# Mutating a minibinder against a Glaesserella parasuis HNH protein

The target is an HNH endonuclease signature motif containing protein from Glaesserella parasuis.

Target sequence: MVRDKQIDFSYLRKILDYDPESGIFHWKTRGNKRIDTRLAGKVAGVTGQDGYKVIRIDGIGYYAHRLAWWHFFQQEIVGDIDHINGQRDDNRISNLRTVSKLHNAQMKHRVHSSSGYMGVTWHKRDKKYQASIKSKGKNIHLGYFKSAEEASNAYQVAKQKINEEFMNQYKQRGAF

Starting binder, the first template: SVTEEQFRELVSAIRGLATTDRESIIRFMQENGFTNQQLVDAIQYVIQESGGRLSREELRKRADLADEFEASQ

In silico complex, binder last:
């Protein structure tokens, strides 16, 4: 059973390489020839039936999302770790956030589009660009526009408002 | 205590970290009494603001800043 037991943060960096962009861990050389022959350089962890990735270190199972936070920040976790997009084995640092009883869950997804602009999609039938943005698990329609540039501007304005909402959440948590 | 203006200034410095002297950021944090947790919060804000567009190298620089600040304490 995986427990909320802390590992030495420096030791964690010595035995595992964490790529915060991909969310993937690889075993590093540990100084034991037999262990290193089998594990060094290989992807660490297995995904359990509940969808969470678990890495066993010295006989103890750890959730990979907690290891990712510890590896990246070298700091204690205040509260729990949530997967922003809800995909429990996606441990990119950008997909992780701490949660408390005052924290609102957020779903953040990158919208890929035929227009080449973030949050902008070409609608062939209507010959218009749609701007949309995901916030708090909802897809918010920002409007239809004749040009990709106009749709992108609307997306950027909405993104700025969402970023200010994030700032207010950090204010509520006492970051300032 | 840290003000909103000071926190936003830290966020701005972290956003532009590739062109900003890390020593200057650490000095700013020390002079204004930032904690390790407040730095973690500011880094997390920048990562969230980016929408997942920061590369491994860019992310490592933010982690390095956190390491250097902790070591300076």

All structures and binding changes here are computed predictions, not measurements.

## Round 1

Q: Binder Q48, in helix 3, hydrogen-bonds to target Y170, and loop residue L54 grazes target E21. What happens with Q48L and L54A?

A: The calculation disfavors the pair. L48 trades the hydrogen bond for packing against target F166, while A54 still grazes E21. This round alone cannot show which mutation is responsible.

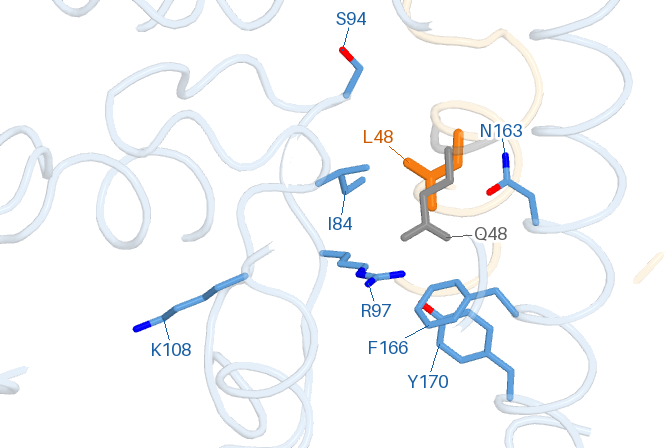
Q48L near target F166 and Y170, with the old side chain gray, the new one orange and target residues blue. Each close-up shows one of several predicted models, with close polar atoms joined by dashes; a bond that most other predictions lack is treated as absent in the text.

## Round 2

Q: In binder helix 4, R56 forms salt bridges with target D17 and D19, and L59 rests against target P20, E21, F72 and I93. How do R56A and L59W fare?

A: They are strongly disfavored, and the model finds no reliable placement for the binder. Alanine cannot pair with the aspartates, and tryptophan may overfill the leucine's site; either could be enough.

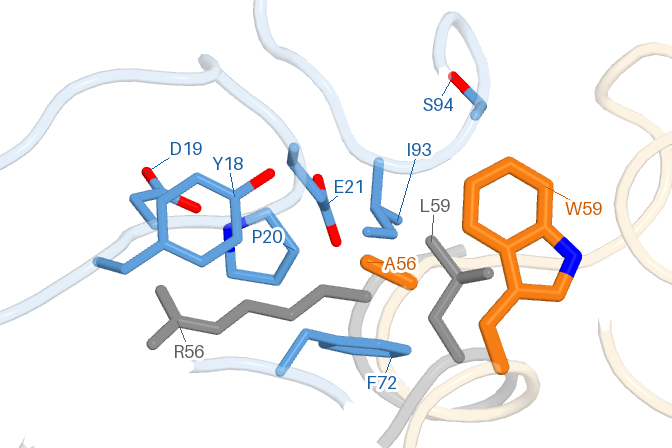
R56A and L59W near target D19, P20, F72 and I93.

## Round 3

Q: Binder V40, in helix 3, nestles against target W69, F73 and Q75. What does V40I do?

A: The calculation disfavors it. I40 touches the same residues, so its extra carbon gains no new partner and may crowd an already snug fit.

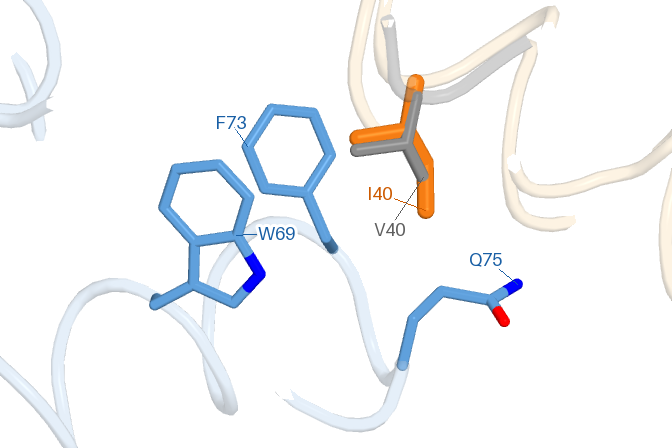
V40I beside target W69, F73 and Q75.

## Round 4

Q: Binder E4, in helix 1, leans on target F176. Binder D41, in helix 3, lies against target Y170 and A175 and forms a salt bridge with R173. What follows from E4F and D41K?

A: The pair is heavily disfavored, leaving the binding mode uncertain. Lysine would put a positive charge beside target R173, a plausible cause, though E4F may also contribute.

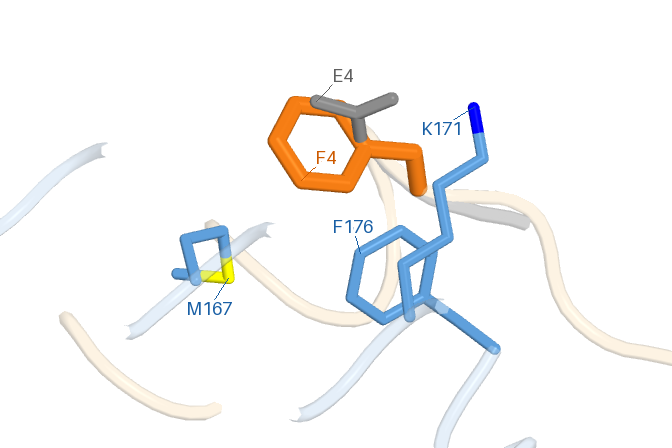
E4F near target M167, K171 and F176, with the mutant laid onto the template's pose.

## Round 5

Q: Binder loop residue V2 brushes target A175 and F176, and V40 meets target W69, F73 and Q75. How does the calculation rate V2M with V40Y?

A: It strongly disfavors them and yields no dependable complex. Since even isoleucine costs something at binder position 40, the much larger tyrosine is the likelier cause, although V2M is not tested separately.

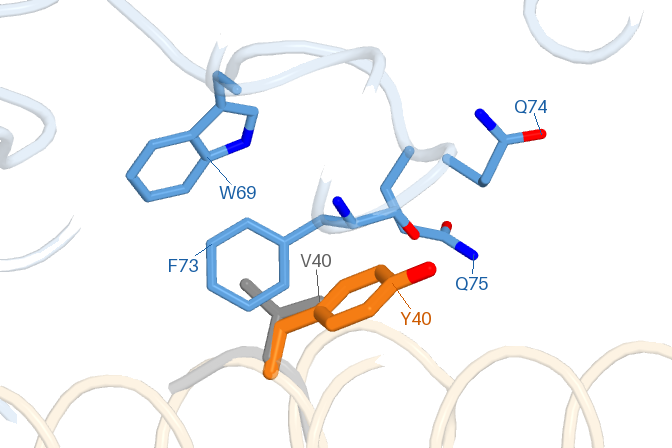
V40Y near target W69, F73 and Q75, with the mutant laid onto the template's pose.

## Round 6

Q: Binder I43, in helix 3, sits against target F73. What is the effect of I43Y?

A: This mutation is sharply disfavored, and no convincing pose emerges. The space next to target F73 probably suits a compact hydrophobic group better than a long ring with a polar tip.

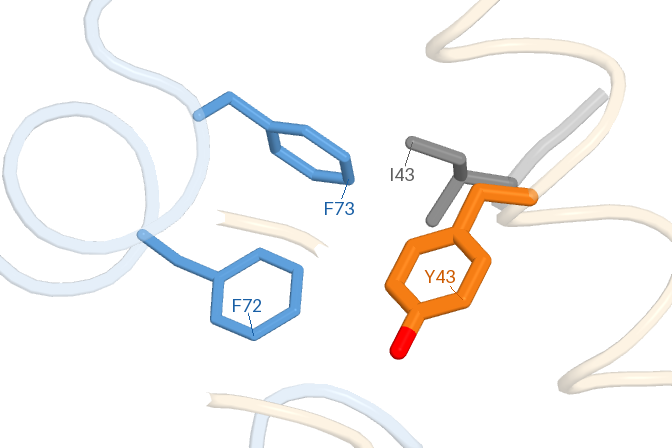
I43Y near target F72 and F73, with the mutant laid onto the template's pose.

## Round 7

Q: Binder Q48 hydrogen-bonds to target Y170. What does Q48L do by itself?

A: The calculation favors it, and this design becomes the template. L48 lightly touches target I84, S94, L96 and N163. Leucine may suit these partly nonpolar surroundings, though such faint contacts explain little. The result also implicates L54A in round 1.

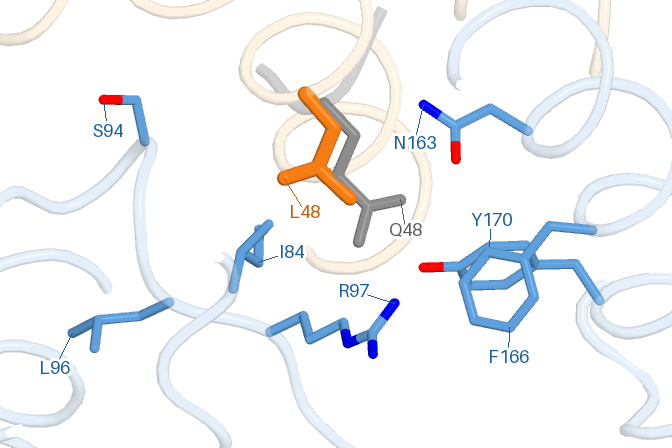
Q48L among target I84, S94, L96, N163 and Y170.

## Round 8

Q: Binder S1, at the N-terminus, has no lasting contact with the target. How does S1Q fare?

A: It is neither favored nor disfavored to any clear degree, so the template stays. Q1 only skims target F176, probably too loosely to matter.

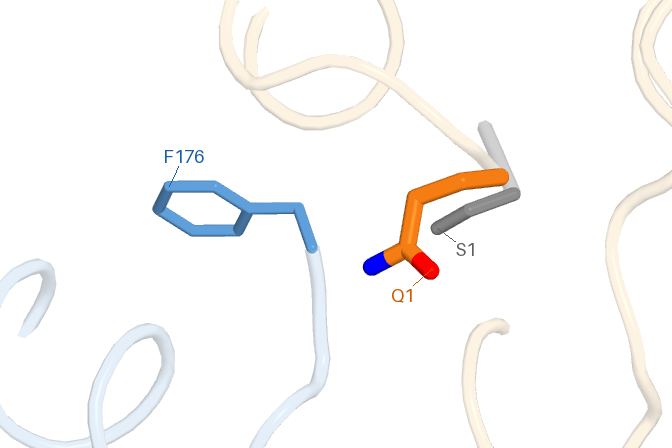
S1Q near target F176.

## Round 9

Q: Binder V11, in helix 1, does not consistently reach the target. What happens with V11A?

A: The calculation is about indifferent, and the mutation is not kept. A11 makes no regular contact either, suggesting that the interface depends little on this side chain.

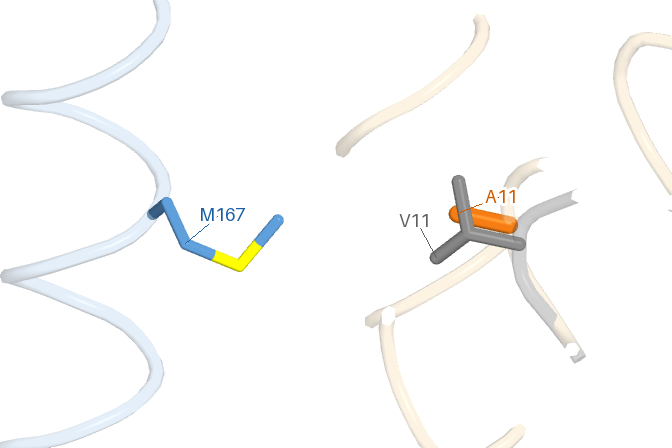
V11A near target M167.

## Round 10

Q: Binder D41 pairs with target R173 and touches Y170 and A175, while A63, in helix 4, lies against target F72. What comes of D41Y and A63K?

A: Together they are strongly disfavored. Y41 rests against target Y170, R173 and A175 and hydrogen-bonds to the R173 backbone, but the salt bridge is gone, and K63 leaves target F72. The binder shifts, pulling its V40 off target W69 and F73. Either larger side chain might force that move.

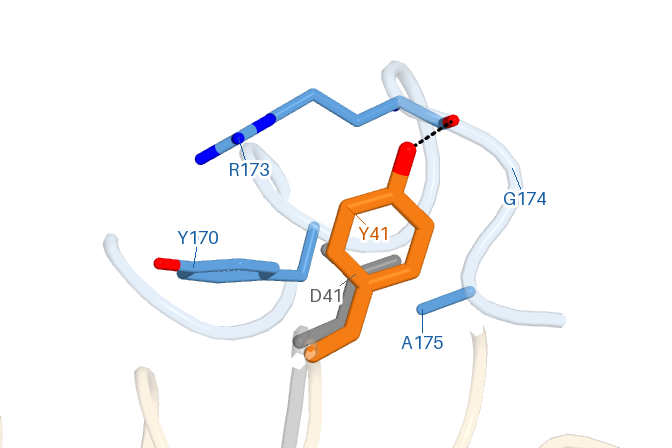
D41Y near target Y170, R173 and A175, with the template laid onto the mutant's pose.

## Round 11

Q: Binder V40 touches target W69, F73 and Q75. How is V40L rated?

A: Leucine is heavily disfavored, with no trustworthy docking. Isoleucine, which shares valine's branching next to the backbone, costs less, so shape probably matters here as well as size.

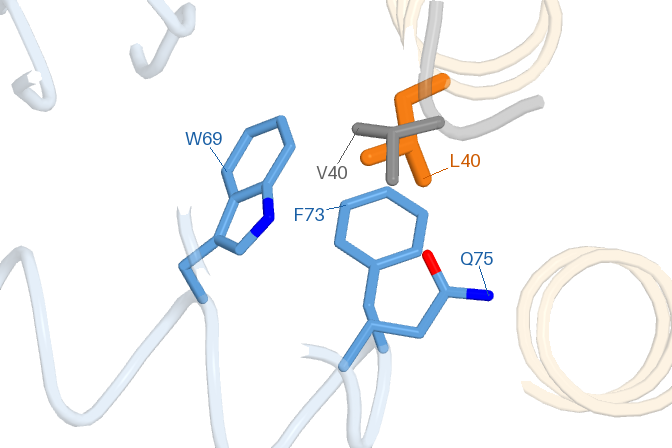
V40L beside target W69, F73 and Q75.

## Round 12

Q: Binder R56 bridges target D17 and D19, and R60, also in helix 4, sits near the like charge of target R13. What do R56H and R60K do?

A: The calculation strongly disfavors them. H56 hydrogen-bonds to target D19 and keeps a backbone bond to E21, but loses the salt bridges. K60 has no persistent contact. The lost charge pairing is the likelier cause, though the mutations are not separated.

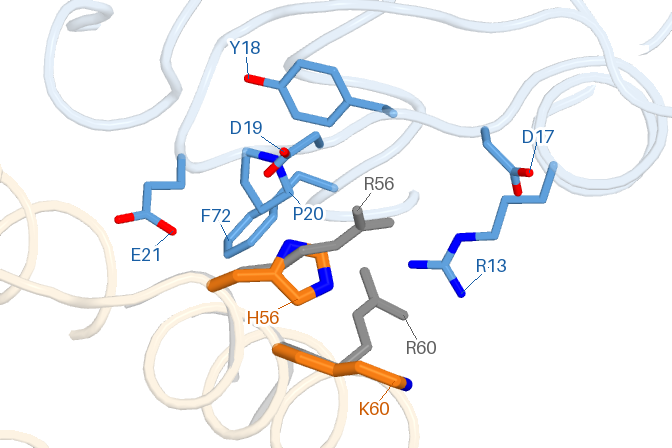
R56H and R60K near target R13, D17, D19 and E21.

## Round 13

Q: Binder F7, in helix 1, touches target M167, A175 and F176. Binder Q44, in helix 3, lies against target W69 and R97 and hydrogen-bonds to Y170. What results from F7M and Q44W?

A: This combination is sharply disfavored. The binder adopts a different pose, with M7 against target F166, M167 and Y170, and W44 over at target K136 and G137. Tryptophan may not fit the glutamine's space, but F7M could share the blame.

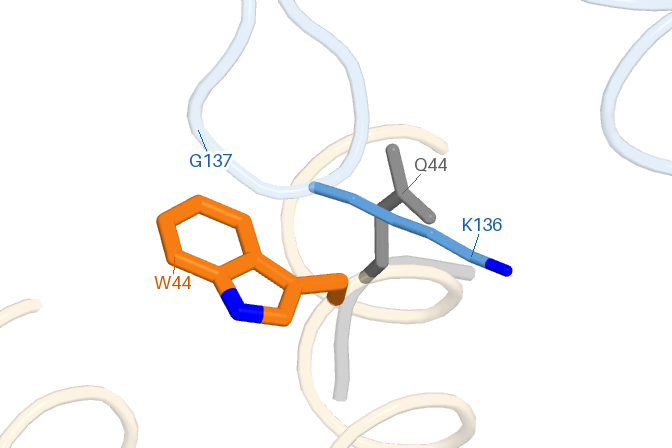
Q44W near target K136 and G137, with the template laid onto the mutant's pose.

## Round 14

Q: Binder L59 contacts target P20, E21, F72 and I93, and A63 also meets F72. How do L59Q and A63N fare?

A: The calculation heavily disfavors them and cannot place the binder reliably. Both put polar amides against a largely hydrophobic patch, where shedding water would probably be costly.

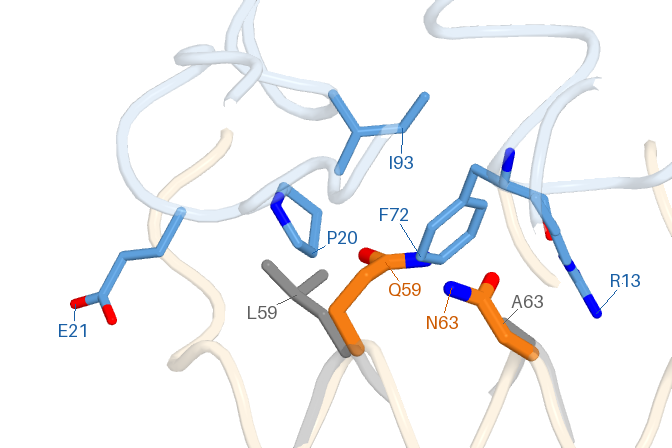
L59Q and A63N near target P20, F72 and I93, with the mutant laid onto the template's pose.

## Round 15

Q: Binder F7 rests on target M167, A175 and F176, and L59 on target P20, E21, F72 and I93. What happens with F7Y and L59M?

A: The pair is strongly disfavored. Y7 loses its hold on the target, and M59 no longer reaches target I93. The pose moves, breaking salt bridges from binder R8 to target E164 and from binder R56 to target D19. The added hydroxyl or the unbranched methionine could each upset the fit.

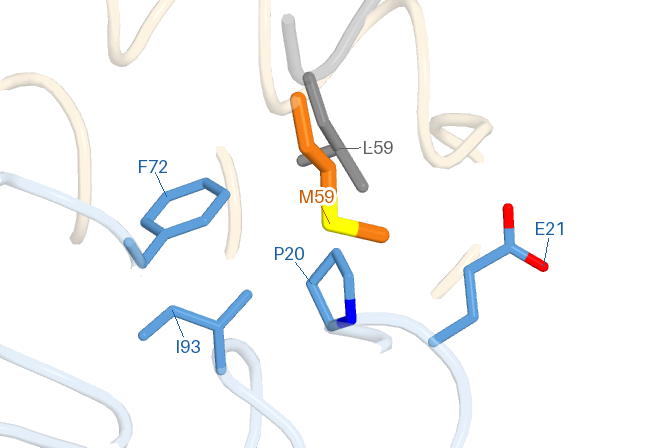
L59M near target P20, F72 and I93, with the template laid onto the mutant's pose.

## Round 16

Q: Binder L48 grazes target I84, S94, L96 and N163, and R56 pairs with target D17 and D19. What is the effect of L48T and R56N?

A: They are disfavored by the calculation. T48 settles against target I84. N56 hydrogen-bonds to target D19 and E21 and touches P20, but forms no salt bridge. Neutral contacts may only partly replace arginine's charge, though L48T could also contribute.

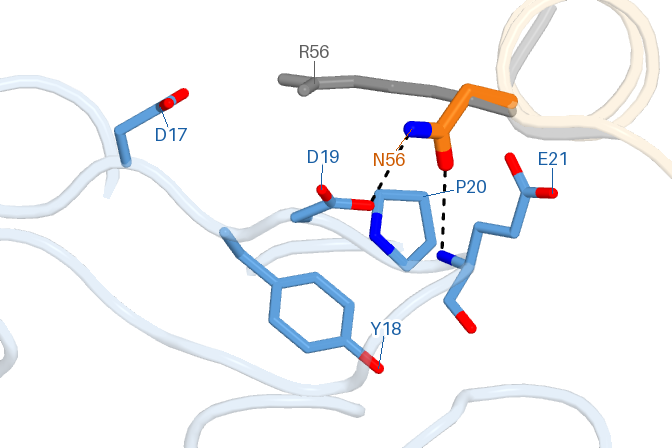
R56N beside target D17, D19, P20 and E21.

## Round 17

Q: Binder loop residue T20 makes no sustained target contact, and E70, in helix 4, hydrogen-bonds to target Q75. How do T20I and E70K fare?

A: The calculation favors the pair, making this the new template. I20 stays clear of the target, while K70 hydrogen-bonds to the backbone of target Q74. Lysine's amine is well suited to a backbone carbonyl, which may explain the gain, but an indirect effect of T20I remains possible.

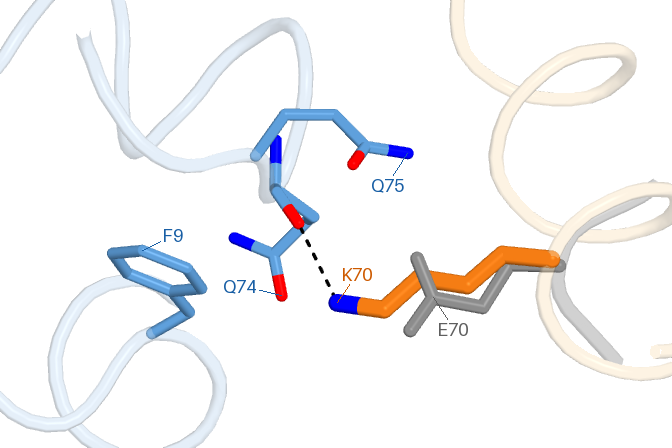
E70K near target F9, Q74 and Q75.

## The final design

The best design carries T20I, Q48L and E70K, and the calculation strongly favors it over the start, with a confidently predicted interface.

Final sequence: SVTEEQFRELVSAIRGLATIDRESIIRFMQENGFTNQQLVDAIQYVILESGGRLSREELRKRADLADEFKASQ

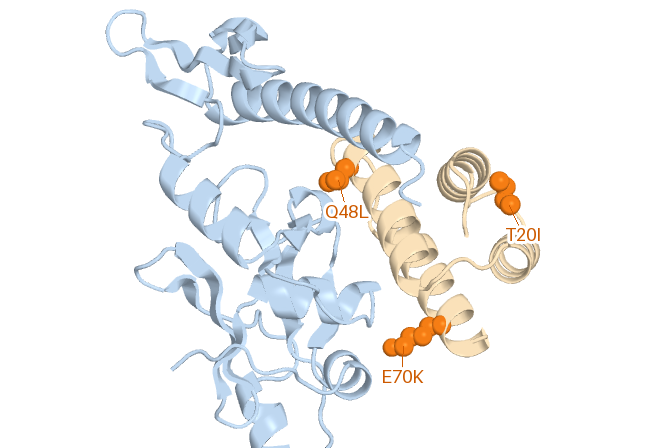
The final complex, with the target pale blue, the binder pale orange and side chains that differ from the start as orange spheres.

## What this target wants from a binder

The predictions favor closely fitted hydrophobic side chains from binder helices 3 and 4 against target W69, F72, F73 and I93. Valine does best among the residues tried at binder position 40, and I43 is preferred to tyrosine. Binder I47, L59 and A63 complete this patch, though I47 is never varied and the other two change only in paired mutations.

Around it, the predictions favor arginine at binder position 56, facing target D17 and D19, and leucine over glutamine at 48. Lysine at 70, reaching the target Q74 backbone, is favored together with I20. The final model also places binder F7 and Y45 on target M167, Q44 against target W69 and the L96 backbone, and D67 in a salt bridge with target R13.

The calculation disfavors extra bulk at binder positions 40 and 43. With less certainty, because the mutations come in pairs, it argues against large or polar replacements at 59 and 63, tryptophan at 44, trimming L54, replacing F7 or D41, and giving up the arginine at 56.